# Side-chain swaps in a nanobody against a glycoside hydrolase

The target is a glycoside hydrolase family 25 protein from Bacillales.

Target sequence: MQSRSESDVKGIDVSHWEGKIDWEKVKLEGFQFAYVKASESTSTKDPNFSRNVNGAKAAGLLVGAYHFARPDKNKASDEAEHFVSFLTQYPTDLLPVLDLEEPEDPKKISVTALVQWVQSFINVVKGKTGRDVMLYTGS

Starting nanobody: QVQLVESGGGLVQAGDSLRLSCAASGRTDSIVMMGWFRQAPGKERERVASIILRTGKTDYADSVKGRFTISRDNAKRTLYLQMNTLKPEDTAVYYCAAVDEAIRAYWGQGTQVTVSS

Every structure and binding outcome here is computed rather than measured.

## Arginine in place of Ala105

Does arginine in place of the nanobody's Ala105 (numbered sequentially along the chain) favour binding or disfavour it?

It is predicted to favour it. In the CDR3 loop, alanine makes a backbone hydrogen bond with target Ser5. Arginine instead rests against target Val9, which its long hydrocarbon stem may suit. This candidate becomes the reference, the best design so far, on which further swaps are built and judged.

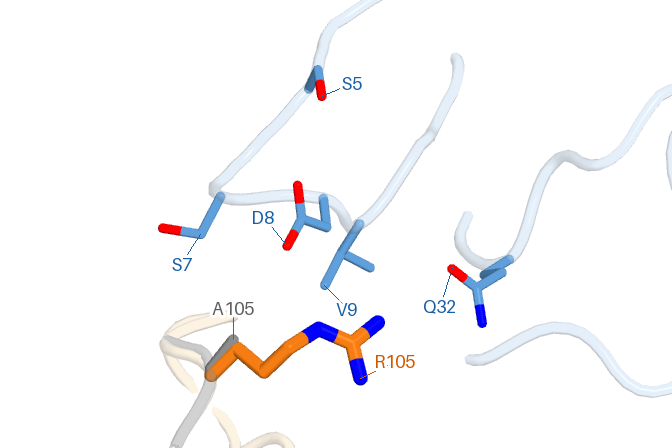
Arginine (orange) in place of Ala105 (gray), with target Ser5, Asp8, Val9 and Gln32 (blue). Only one of the repeated predictions is pictured each time, with dashes for its possible hydrogen bonds; some don't hold up in repeat predictions, and the text doesn't count them.

## Tryptophan in place of Glu101

What does tryptophan in place of Glu101 do to the interaction?

It greatly loosens the predicted interaction. This CDR3 glutamate lies against target Leu95, bonds with it backbone to backbone, and forms a salt bridge with target Arg131. The candidate cannot be placed reliably, perhaps because tryptophan is both bulky and uncharged.

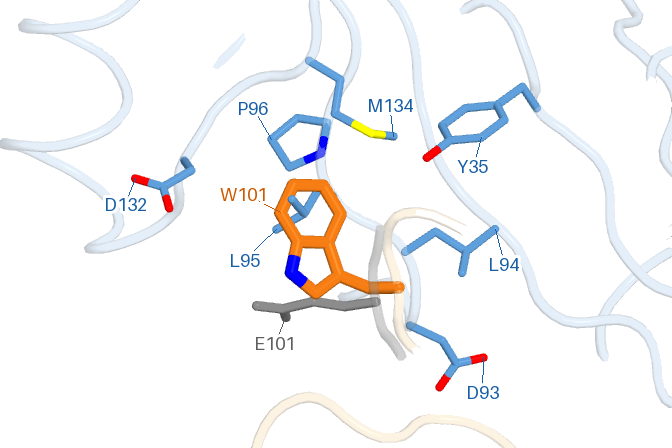
Tryptophan in place of Glu101, overlaid on the earlier pose, with target Tyr35, Leu95 and Met134.

## Tyrosine in place of Arg105

With tyrosine in place of Arg105, would the nanobody lose grip?

Yes, its grip is expected to loosen. Tyrosine keeps the contact with target Val9 and adds a hydrogen bond to target Gln32, but the nanobody's Ile103 comes away from Val9. That lost packing may outweigh the new bond, and arginine stays.

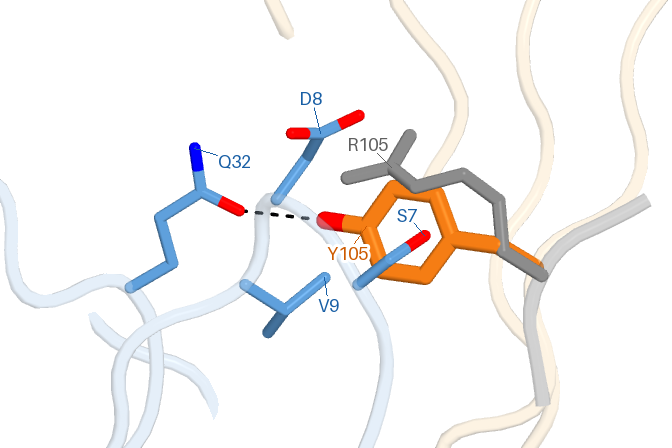
Tyrosine in place of Arg105, with target Asp8, Val9 and Gln32.

## Tyrosines in place of Arg54 and Glu101

Do tyrosines in place of Arg54 and Glu101 hold the target more firmly than the reference does?

No, far less firmly, by prediction. The swaps remove salt bridges from CDR2's Arg54 to target Asp93 and from Glu101 to target Arg131, and no dependable pose emerges. Losing Glu101 may be explanation enough, given the tryptophan result, but neither tyrosine is tested alone.

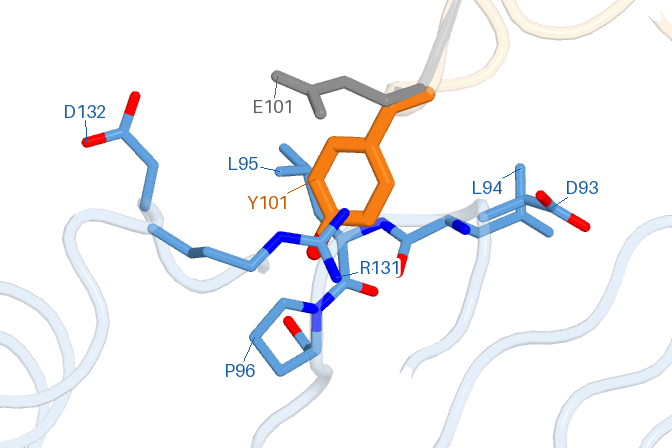
Tyrosine in place of Glu101, overlaid on the earlier pose, with target Leu95 and Arg131.

## Lysine in place of Met33

Does lysine in place of Met33 help binding or hinder it?

Neither, the prediction suggests. At this CDR1 position, lysine leans on target Leu62 as methionine does. It gains a hydrogen bond to target Gln32 but brings its positive charge near target Lys27, and these effects may cancel. The reference keeps methionine.

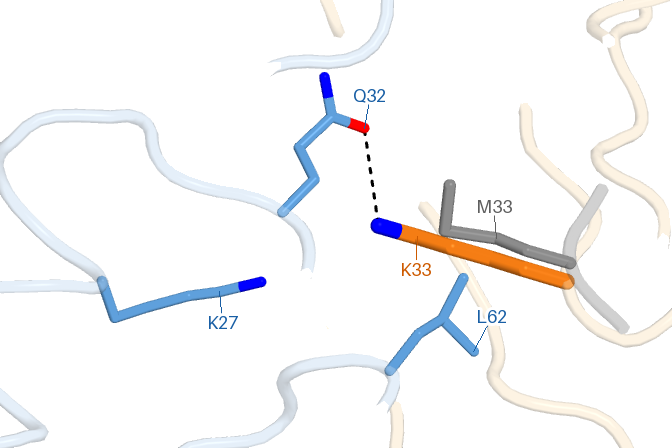
Lysine in place of Met33, with target Lys27, Gln32 and Leu62.

## Asparagine in place of Arg54, alanine in place of Ile103

How do asparagine in place of Arg54 and alanine in place of Ile103 affect the interaction?

They loosen the modelled interaction. CDR3's Ile103 nestles among target Val9, Phe33, Tyr35 and Leu94, whereas alanine reaches only Phe33. Asparagine merely grazes target Asp93, giving up the salt bridge.

The nanobody's Val99 gains contact with target Leu62, but its Val32, Ile52 and Lys57 lose contacts with target Asp93, Gly60 and Ala58, respectively. Poorer hydrophobic coverage is a plausible cause, though either swap could contribute.

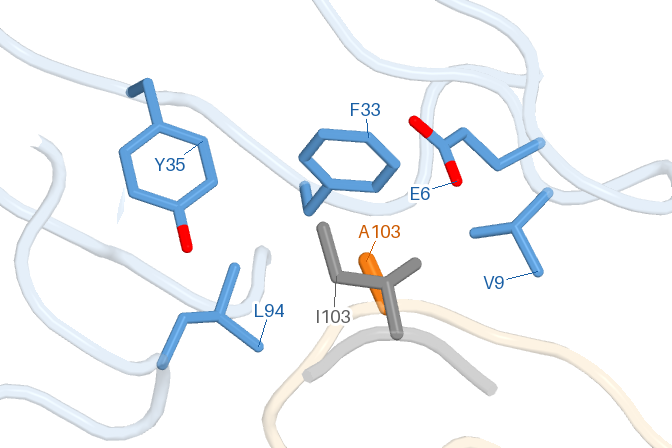
Alanine in place of Ile103, with target Val9, Phe33, Tyr35 and Leu94.

## Tyrosine in place of Lys57

Would tyrosine in place of the nanobody's Lys57 cost it grip?

No, its predicted grip tightens. This CDR2 lysine touches target Gly60 and hydrogen-bonds to the backbone of target Ala58. Tyrosine bonds to the backbone of target Ala59 and lies against both Ala59 and Gly60, while the nanobody's Ile52 gains contact with target Leu61. A flat ring probably suits this helix end, where small residues leave the backbone accessible. The candidate becomes the reference.

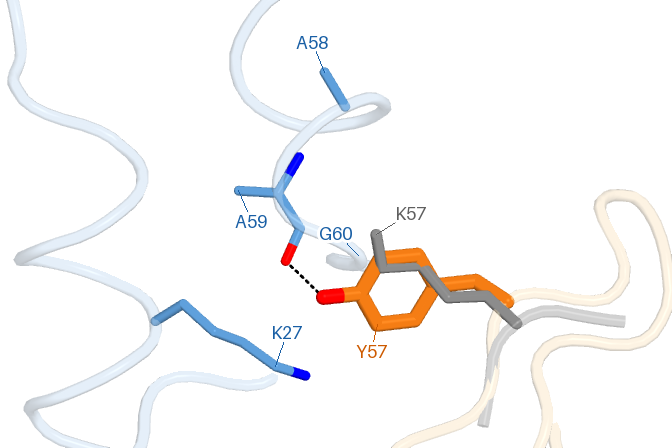
Tyrosine in place of the nanobody's Lys57, with target Ala58, Ala59 and Gly60.

## Phenylalanine in place of Val32, glutamate in place of Asp59

Is the target bound more firmly with phenylalanine in place of Val32 and glutamate in place of Asp59?

No, computed binding is much weaker. In the reference, CDR1's Val32 sits against target Leu62 and Asp93, and CDR2's Asp59 forms a salt bridge with target Lys27. The candidate has no trustworthy pose. The ring may crowd the interface, or the longer acid may misalign the charge pair.

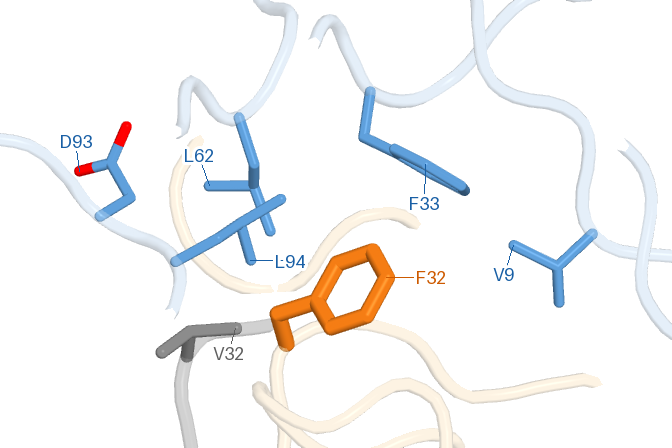
Phenylalanine in place of Val32, with target Leu62, Asp93 and Leu94.

## Phenylalanines in place of Val32 and Met33

Do phenylalanines in place of Val32 and Met33 favour binding or disfavour it?

They strongly disfavour it in the prediction. Both original residues touch target Leu62, and with the rings installed the nanobody finds no convincing position. Phenylalanine at 32 is shared with the previous candidate, which casts suspicion on bulk there without isolating it.

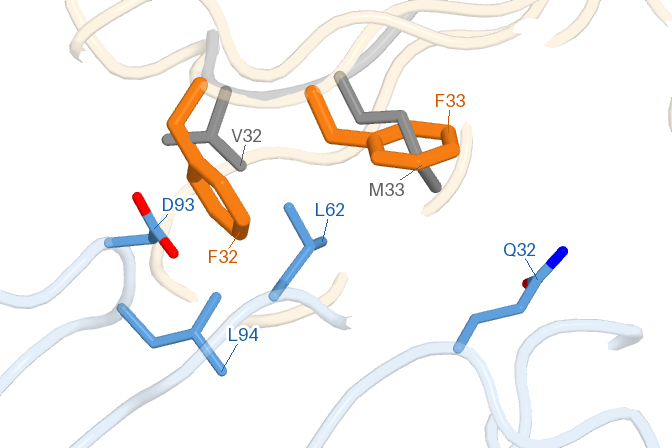
Phenylalanines in place of Val32 and Met33, with target Gln32, Leu62 and Asp93.

## Lysine in place of Met33, alongside Tyr57

What does lysine in place of Met33 do now that the reference carries Tyr57?

Nothing notable; the predicted interaction holds. Lysine again meets target Leu62 and hydrogen-bonds to target Gln32, this time without closely approaching target Lys27. Repulsion alone therefore seems unlikely to explain why the bond brings no gain. Methionine stays.

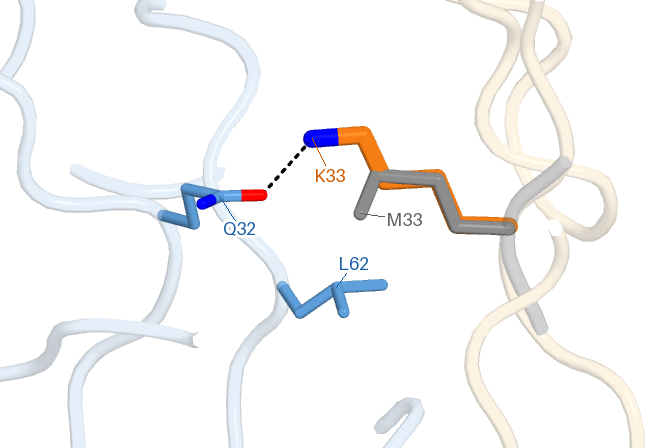
Lysine in place of Met33, with target Gln32 and Leu62.

## Serine in place of Arg54, isoleucine in place of Val99

With serine in place of Arg54 and isoleucine in place of Val99, would the nanobody lose grip?

No, its grip is expected to tighten. Arginine pairs with target Asp93 but also sits near the target's positive Lys57. Serine hydrogen-bonds to Asp93 without that repulsion. In CDR3, Val99 only brushes target Val9 and Leu62, while the larger isoleucine settles against Val9. Either change could account for the gain, and both enter the reference.

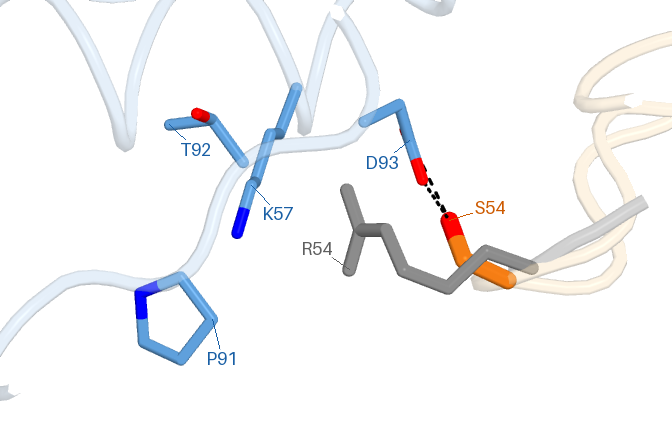
Serine in place of Arg54, with target Lys57 and Asp93.

## Valine in place of Ile103

Does valine in place of Ile103 leave the target bound more firmly than the reference does?

No, about as firmly, as modelled. Valine loses contact with target Glu6 but still meets target Val9, Phe33 and Leu94, apparently enough of this hydrophobic patch. The reference retains isoleucine.

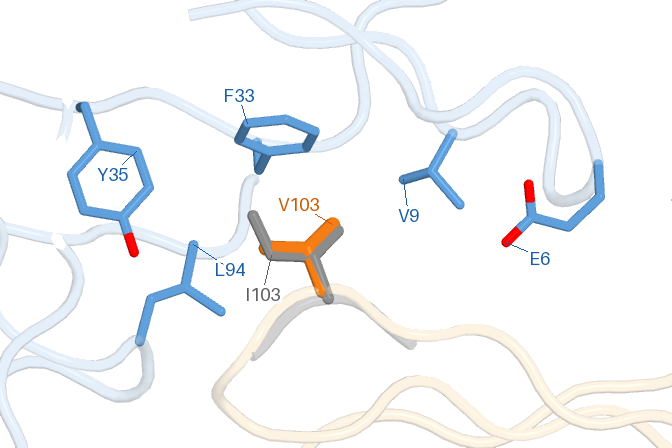
Valine in place of Ile103, with target Glu6, Val9, Phe33 and Leu94.

## Alanine in place of Val32

Is alanine in place of Val32 good or bad for binding?

Neither, it seems from the prediction. Alanine keeps touching target Leu62 and lets go of target Asp93, suggesting that the latter contact is dispensable here. The swap is not carried forward.

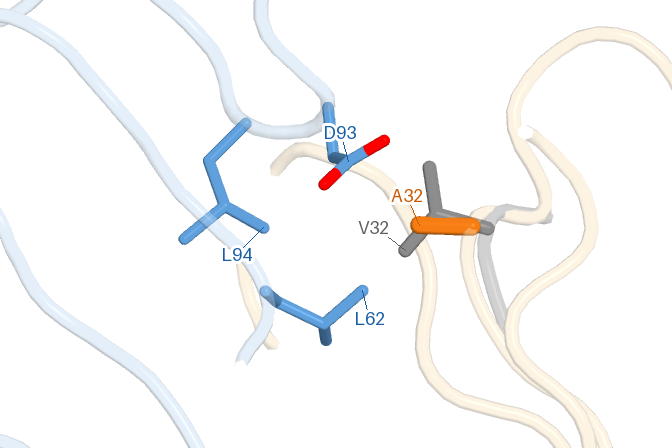
Alanine in place of Val32, with target Leu62, Asp93 and Leu94.

## Tyrosine in place of Asp100

What happens to the interaction with tyrosine in place of Asp100?

It is predicted to loosen sharply. This CDR3 aspartate hardly reaches target Leu94, yet the candidate has no reliable pose. The contacts do not explain this; aspartate might help shape the loop.

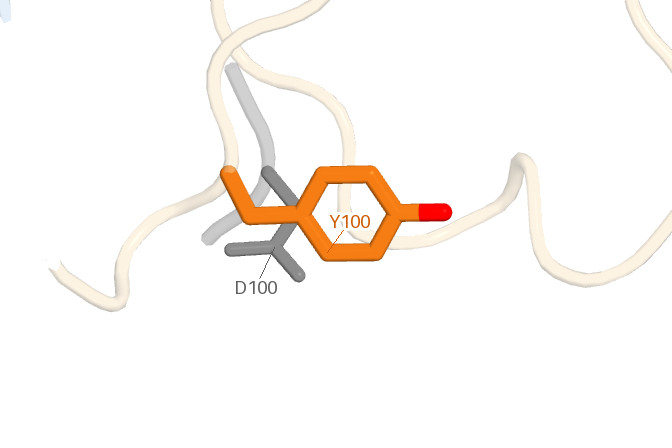
Tyrosine in place of Asp100, overlaid on the earlier pose, with no target residue close enough to draw.

## Alanine in place of Val32, valine in place of Ile103

Would combining alanine in place of Val32 with valine in place of Ile103 weaken the grip?

No, the computed grip stays about the same. Alanine again keeps target Leu62 and loses Asp93. Valine retains all of isoleucine's partners, and the nanobody's Ile99 now also reaches Leu62. The hydrophobic surface seems adequately covered, but the reference is unchanged.

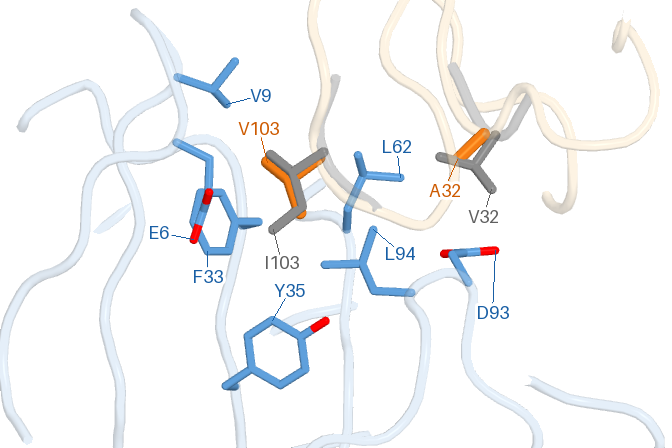
Alanine in place of Val32 and valine in place of Ile103, with target Val9, Phe33, Leu62 and Leu94.

## Tyrosine in place of Val32

Does tyrosine in place of Val32 secure the target more firmly?

No, much less firmly, according to the prediction. The nanobody adopts a different pose. Where valine meets target Leu62 and Asp93, tyrosine lies against target Arg131 and hydrogen-bonds to the backbone of target Thr129. The original site probably lacks room for a ring, which also fits the phenylalanine candidates.

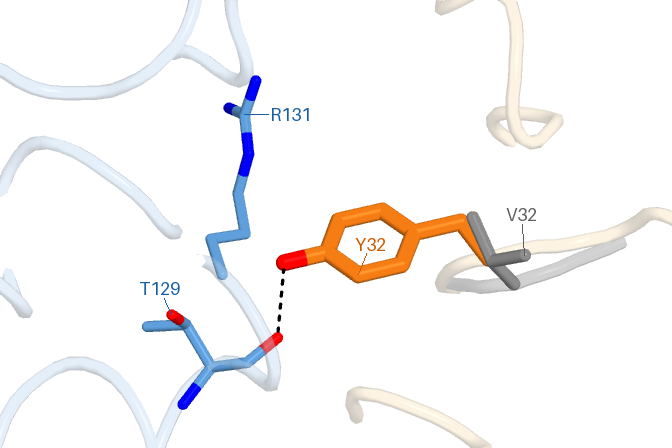
Tyrosine in place of Val32, with the old binder overlaid on the new pose beside target Thr129 and Arg131.

## Alanine in place of Val32, lysine in place of Met33

Do alanine in place of Val32 and lysine in place of Met33 favour binding or disfavour it?

Neither, as far as the prediction shows. Both touch target Leu62, though alanine gives up target Asp93. Lysine approaches the like-charged target Lys27 and hydrogen-bonds to target Gln32, while the nanobody's Arg105 loses the bond it makes to Gln32 in the reference. The exchange appears even, and neither swap is kept.

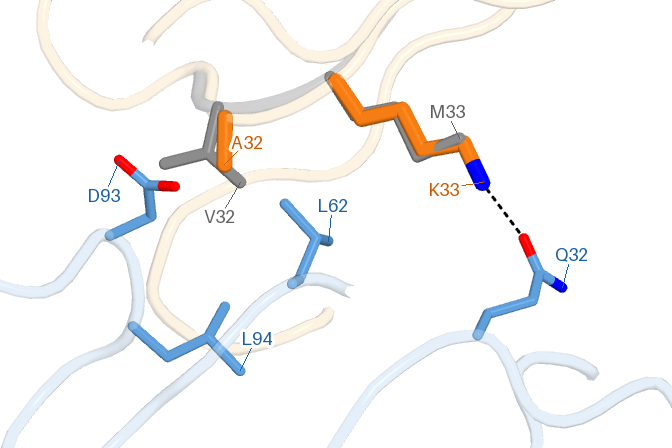
Alanine in place of Val32 and lysine in place of Met33, with target Gln32, Leu62 and Asp93.

## What does this target want from a binder?

The best design carries arginine in place of Ala105, tyrosine in place of Lys57, serine in place of Arg54 and isoleucine in place of Val99. Its interface is confidently modelled, and its predicted binding is far better than at the start.

Final sequence: QVQLVESGGGLVQAGDSLRLSCAASGRTDSIVMMGWFRQAPGKERERVASIILSTGYTDYADSVKGRFTISRDNAKRTLYLQMNTLKPEDTAVYYCAAIDEAIRRYWGQGTQVTVSS

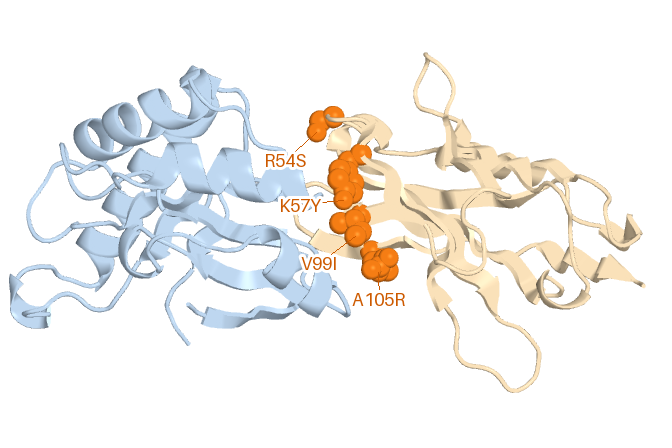
The final complex, with the target pale blue, the binder pale orange and the changed side chains as orange spheres.

The predictions favour modest hydrophobic side chains over target Val9, Phe33, Leu62 and Leu94. The nanobody supplies valine or alanine at 32, isoleucine or valine at 103, Ile52 and Ile99. At 33, methionine and lysine serve about equally.

Around that patch, they favour keeping Glu101 against target Leu95 and Arg131, and placing Tyr57 over target Ala59 and Gly60. Arginine is preferred at 105, where it ends up with a salt bridge to target Asp8 and a hydrogen bond to target Gln32. Ser54 bonds to target Asp93 and Asp59 pairs with target Lys27, though neither position is tested alone.

The predictions argue against aromatic rings at nanobody positions 32, 100 and 101 and, less certainly, against trimming 103 to alanine. An extra hydrogen bond to target Gln32 is not enough by itself to improve predicted binding.